Scientist: The target is a bacterial HicB-like antitoxin domain protein: MKFKVIVHTAEEGGYWAEVPALPGCITEGDTWEELIVNLQDAIQGWLEVANNISTQESEDKIIEITV

The starting minibinder is: SKEEMFEIAVAGLEEYVEPREKELLKIAKKYGLSEKEIKEKVEEIYNLLVKNQRKSFRSIDSERYFNSIMEGAETLLELLYNEVIKKIQ

Where do they meet?

Colleague: The binder's second and third helices cover the target's helical face at Trp46, Val49 and Ile53. Their connecting loop and nearby residues reach target strands carrying Trp16, Ile26 and Glu28. All structures and binding effects here are computed, not measured.

Scientist: Binder Arg20 has no steady contact, while loop residue Arg58 forms salt bridges with target Glu28 and Asp30. Are Arg20 to Lys and Arg58 to Pro likely to strengthen binding?

Colleague: No, probably neutral. Proline loses both bridges but rests against target Trp16, perhaps compensating.

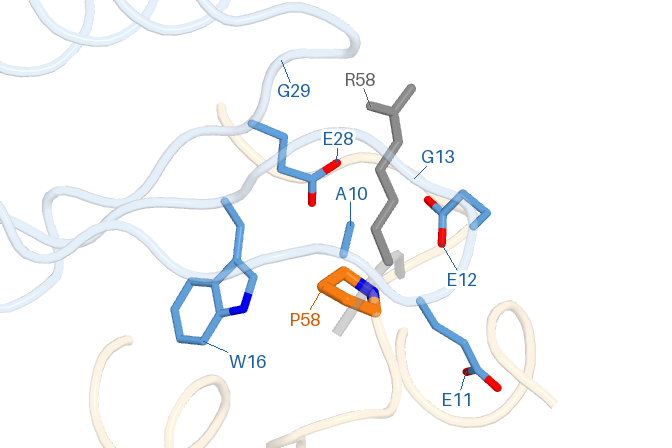
Arg58 to Pro, with the old side chain gray, the new one orange and target residues, including Trp16 and Glu28, blue. In every panel, a dashed line is a polar contact in that particular model; only those that persist from model to model count as bonds in the text.

Scientist: Third-helix Leu79 touches target Ala50 and Ile53. Is binding preserved in the Leu79 to Glu variant?

Colleague: Yes, essentially preserved in the prediction. Glutamate retains only the Ile53 contact, but a new salt bridge from binder Lys51 to target Asp41 may offset that.

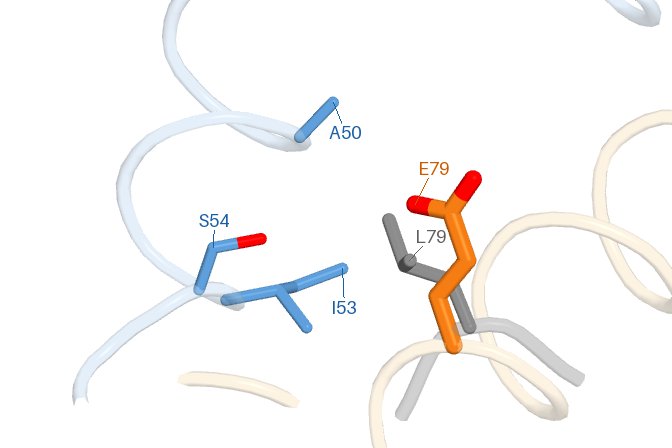
Leu79 to Glu beside target Ala50, Ile53 and Ser54.

Scientist: Loop residue Ser59 lies against target Trp16. True or false: Ser59 to Ala would favor binding.

Colleague: True, as modelled, so this becomes the parent sequence for further changes. Alanine keeps the contact and may suit the aromatic ring better than a hydroxyl does. Binder Phe57 also gains a backbone hydrogen bond to target Glu28.

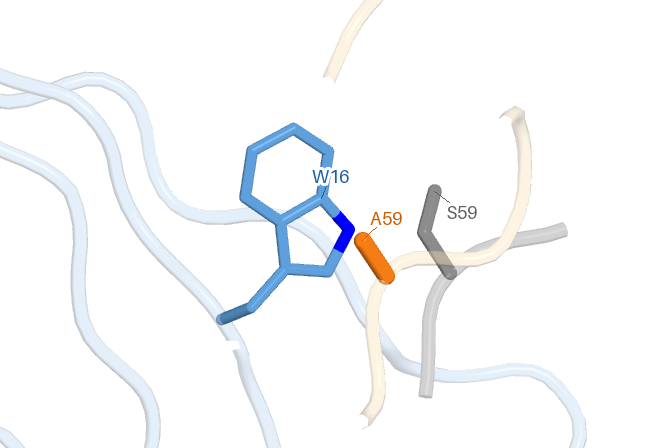
Ser59 to Ala beside target Trp16.

Scientist: Second-helix Leu49 meets target Gly24, and third-helix Leu80 meets target Ile53. Do Leu49 to Lys and Leu80 to Val bring stronger binding?

Colleague: No, predicted binding weakens greatly. Lysine hydrogen-bonds to the Gly24 backbone, and valine still reaches Ile53. Burying a charge or shortening a hydrophobic side chain could be responsible.

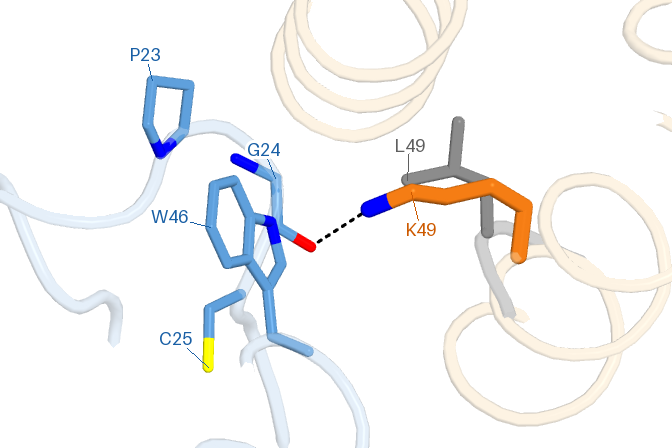
Leu49 to Lys near target Gly24 and Trp46.

Scientist: Binder Arg58 now contacts target Ala10, Gly14 and Glu28 through Asp30, while third-helix Lys87 touches target Gln56. Are Arg58 to His and Lys87 to Met likely to help?

Colleague: No, probably neutral. Histidine keeps the packing and backbone hydrogen bond with Glu28, which may suffice here. Methionine only grazes the target.

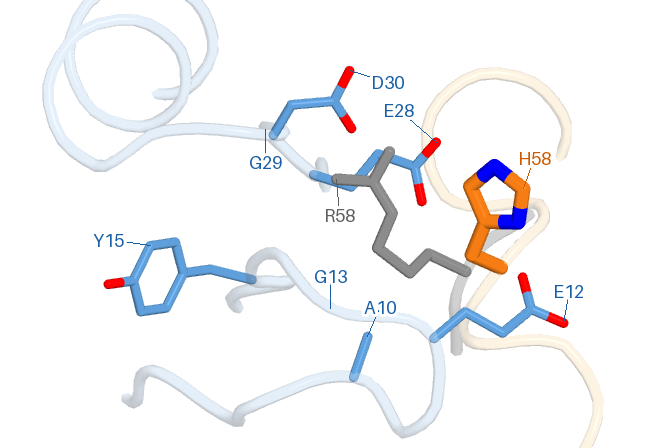
Arg58 to His near target Glu28 and Asp30.

Scientist: Second-helix Lys55 pairs backbones with target Glu28, and third-helix Ile69 touches target Ile26. Is binding preserved with Lys55 to Trp and Ile69 to Asp?

Colleague: No, it's predicted to fall sharply. Tryptophan merely brushes Ile26, aspartate has no steady contact, and binder Phe57 loses its hydrogen bond. Lost backbone pairing and lost hydrophobic cover may both matter.

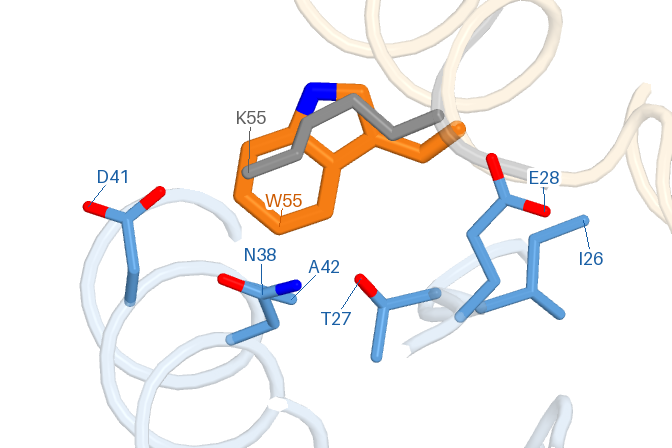
Lys55 to Trp near target Ile26, Glu28 and Asp41.

Scientist: Binder Leu49 touches target Gly24, and third-helix Tyr65 touches target Ile26. True or false: Leu49 to His with Tyr65 to Phe would favor binding.

Colleague: False; the pair is expected to disfavor it. Phenylalanine keeps the Ile26 contact, whereas histidine hardly reaches Gly24. Both variants replacing Leu49 suggest a preference for leucine, though neither isolates it.

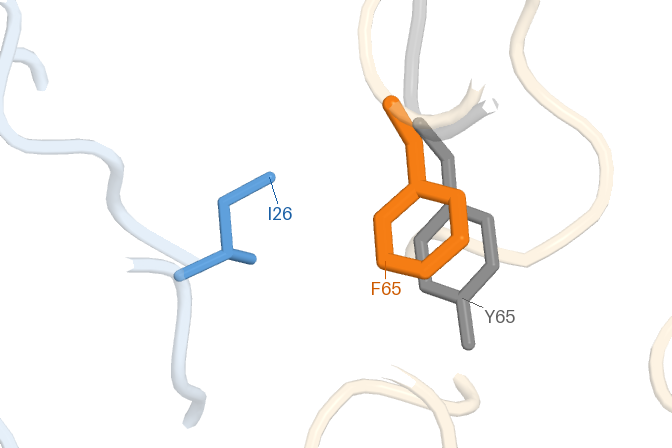
Tyr65 to Phe beside target Ile26.

Scientist: First-helix Lys2 skims target Glu12, and second-helix Leu48 nestles against target Gly45, Trp46 and Val49. Do Lys2 to Gln and Leu48 to Asp bring stronger binding?

Colleague: No, modelled binding weakens. Glutamine stays peripheral, while aspartate retains only Val49. A short, charged side chain probably suits this nonpolar patch poorly.

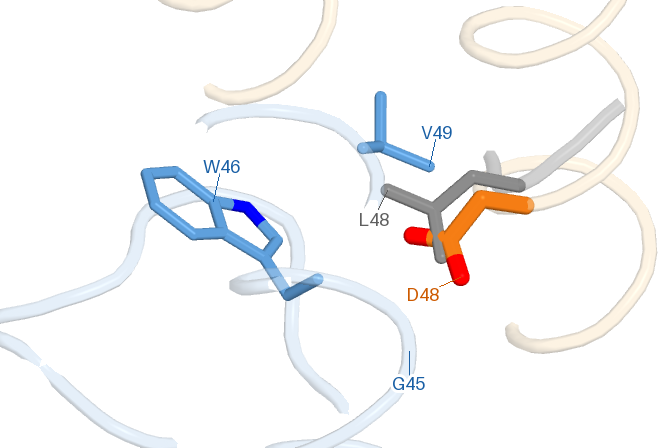
Leu48 to Asp beside target Gly45, Trp46 and Val49.

Scientist: Second-helix Asn52 hydrogen-bonds to the backbone of target Gly24. Is Asn52 to Leu likely to strengthen binding?

Colleague: No, probably neutral. Leucine exchanges that bond for packing against target Ala42, apparently an even trade.

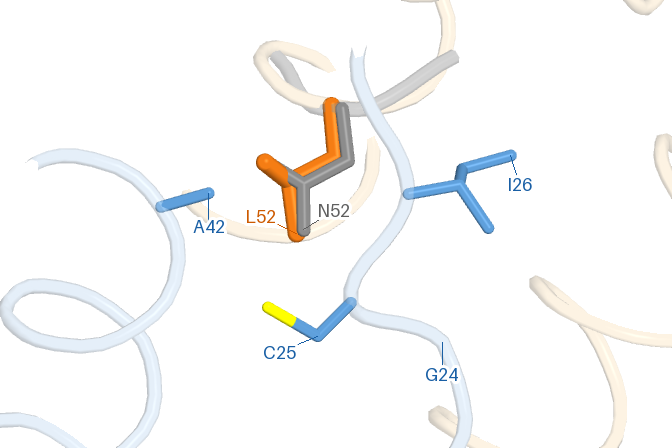
Asn52 to Leu near target Gly24 and Ala42.

Scientist: In the second helix, Glu44 grazes target Val49 and Asn52, and Lys55 pairs backbones with target Glu28. Is binding preserved with Glu44 to Lys and Lys55 to Arg?

Colleague: Preserved and improved, by prediction, and both join the parent sequence. Lys44 still makes little contact. Arg55 keeps the pairing and adds a salt bridge to target Asp41 and hydrogen bonds to target Thr27 and the Asn38 backbone. Its guanidinium group can serve several partners, a plausible explanation, although the changes come together.

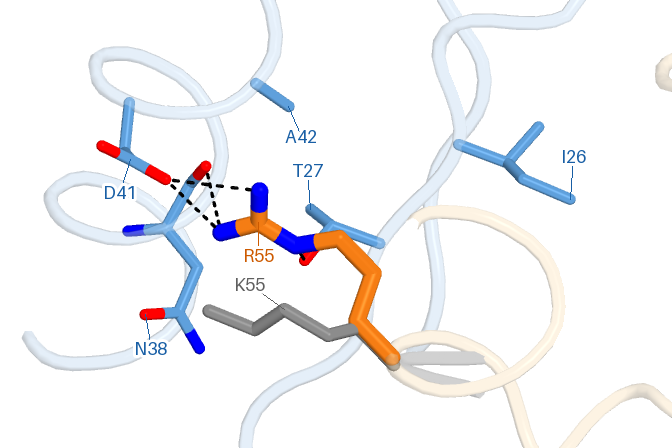
Lys55 to Arg among target Thr27, Asn38 and Asp41.

Scientist: Binder Ile69 rests on target Ile26. True or false: Ile69 to Val would favor binding.

Colleague: False; computed binding declines. Valine still touches Ile26, but binder Ser56 loses its hydrogen bonds to that strand. Isoleucine's extra carbon may keep this region snug.

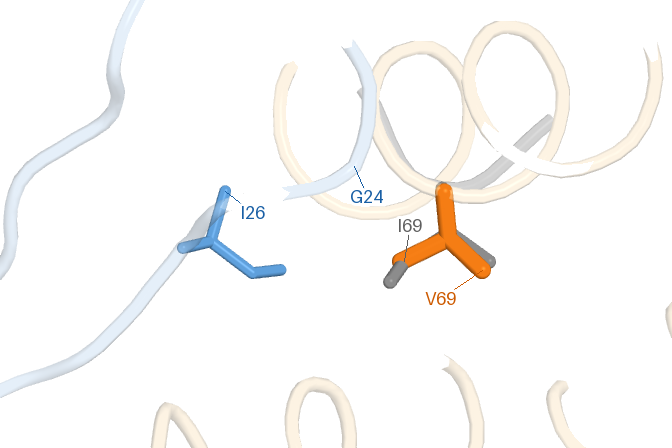
Ile69 to Val near target Gly24 and Ile26.

Scientist: Binder Arg20 has no steady partner, while third-helix Ser68 hydrogen-bonds to target Glu18 and pairs backbones with target Gly24. Do Arg20 to Phe and Ser68 to Met bring stronger binding?

Colleague: No, predicted binding weakens. Phenylalanine finds no partner either. Methionine packs against target Trp16, Glu18 and Ile26 but loses both bonds, and binder Arg55 loses its backbone pairing. The added bulk may disturb the fit.

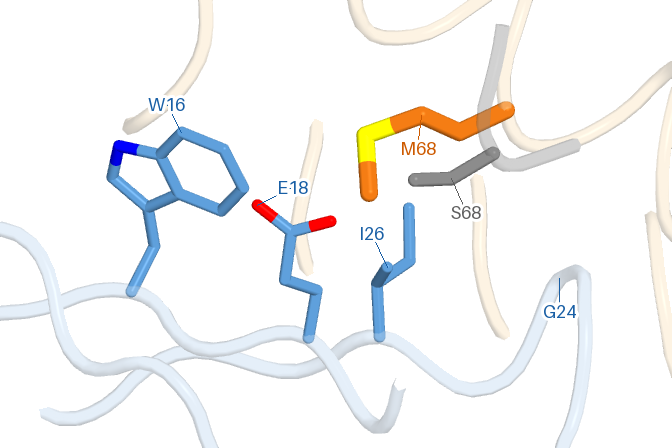
Ser68 to Met near target Trp16, Glu18 and Ile26.

Scientist: In the third helix, Gly72 skims target Pro23 and Gly24, and Leu76 meets target Trp46, Ala50 and Ile53. Are Gly72 to Ile and Leu76 to Met likely to strengthen binding?

Colleague: No, they probably weaken it greatly. Isoleucine presses on Gly24 and methionine adds target Val49, but binder Leu49 and Asn52 lose hold of Gly24. Bulk in place of glycine may wedge the surfaces apart.

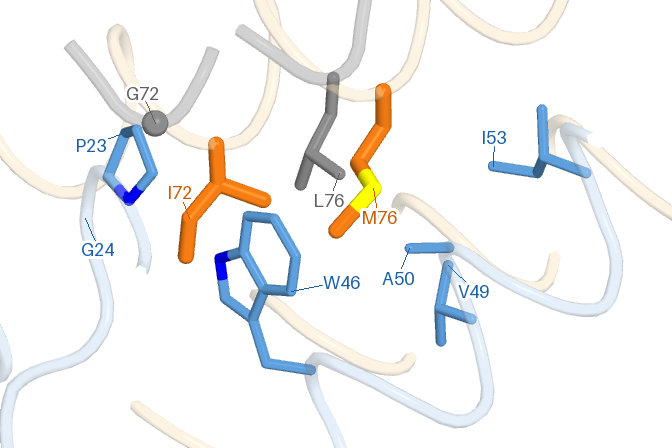
Gly72 to Ile and Leu76 to Met near target Gly24, Trp46 and Ile53.

Scientist: Second-helix Ser56 hydrogen-bonds to the backbone of target Ile26 and Thr27, and third-helix Glu83 touches target Ile53 and Ser54. Is binding preserved with Ser56 to Ala and Glu83 to Val?

Colleague: Preserved and improved in the model, so both enter the parent sequence. Alanine packs against the same residues without those bonds, valine makes only glancing contact, and binder Lys41 and Lys44 engage target Asn52. Alanine's helix preference might help, but the contacts don't settle the cause.

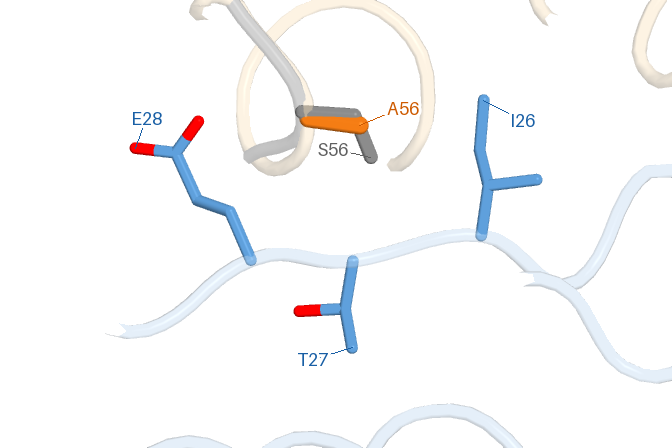
Ser56 to Ala beside target Ile26, Thr27 and Glu28.

Scientist: Binder Asn52 still bonds to target Gly24. True or false: in this parent sequence, Asn52 to Leu would favor binding.

Colleague: False; now it's predicted to disfavor binding. Leucine again reaches target Ala42, but binder Arg55 leaves target Thr27 for more contact with Asn38. Position 55 holds lysine in the neutral case, so leucine may interfere with the arginine specifically.

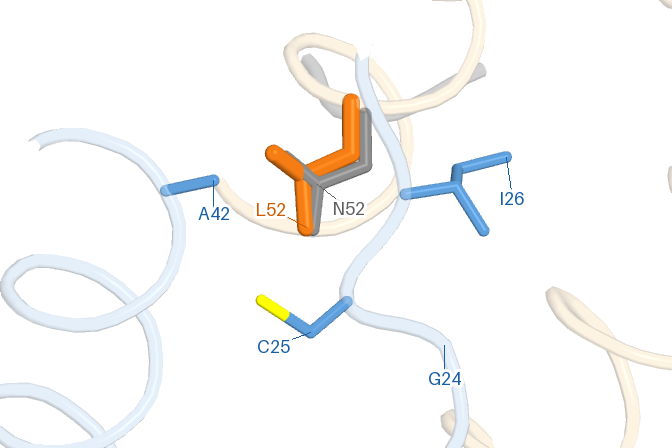
Asn52 to Leu near target Gly24, Ile26 and Ala42.

Scientist: Second-helix Ile38 has no steady target contact, and binder Arg58 bridges to target Glu28 and Asp30. Do Ile38 to Lys and Arg58 to Val bring stronger binding?

Colleague: No, predicted binding is far weaker. The variant cannot be placed reliably on the target, so its contacts offer no explanation.

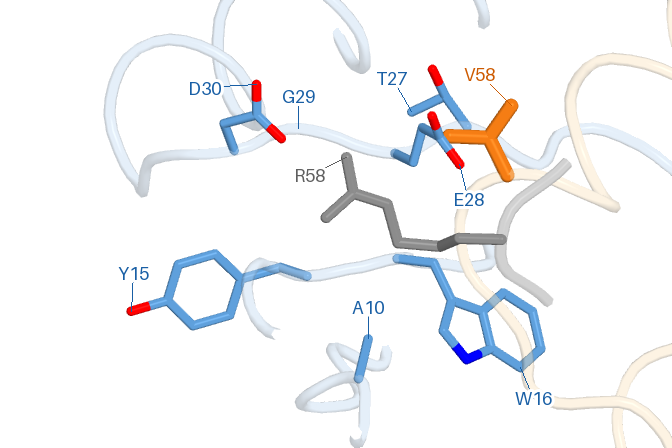
Arg58 to Val, laid onto the parent sequence's pose, near target Glu28 and Asp30.

Scientist: Besides those bridges, binder Arg58 touches target Ala10 and bonds to the backbone of target Gly13. Is Arg58 to Met alone likely to strengthen binding?

Colleague: No, it probably weakens it. Methionine holds no steady contact, and binder Arg55 loses target Thr27. Since earlier variants tolerate proline and histidine, arginine's value may depend on its neighbors, or on whether its replacement finds a contact.

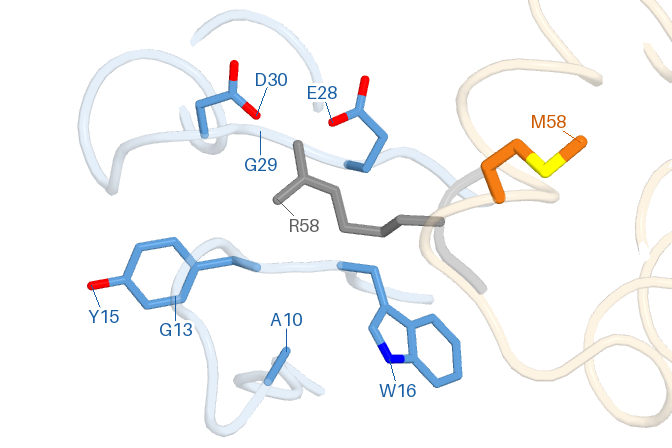
Arg58 to Met near target Ala10, Glu28 and Asp30.

Scientist: Which design comes out best overall?

Colleague: The one carrying Glu44 to Lys, Lys55 to Arg, Ser56 to Ala, Ser59 to Ala and Glu83 to Val. It is predicted to bind far better than the start, with a confidently modelled interface: SKEEMFEIAVAGLEEYVEPREKELLKIAKKYGLSEKEIKEKVEKIYNLLVKNQRRAFRAIDSERYFNSIMEGAETLLELLYNVVIKKIQ

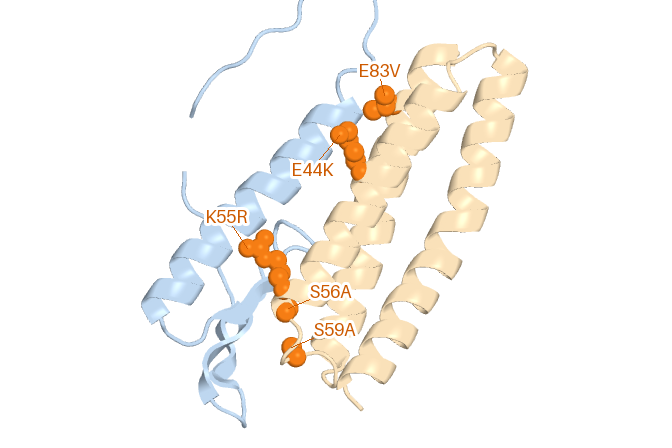
The final complex, with the target pale blue, the binder pale orange and side chains that differ from the start as orange spheres.

Scientist: What does this target want from a binder?

Colleague: The predictions favor hydrophobic cover: binder Leu48 and Leu76 on the target helix, Leu49 by target Gly24, and isoleucine rather than valine at 69 against target Ile26. Along the target strands, they favor backbone pairing with Glu28, small alanines at binder positions 56 and 59, and arginines at 55 and 58 to meet target Asp41, Glu28 and Asp30. Binder Asn52 and Ser68 supply hydrogen bonds to target Gly24.

They disfavor charges at binder positions 48, 49 and 69, and bulk at 68 and 72, although those lessons come from paired changes. A change tolerated in one parent sequence can also become costly in another.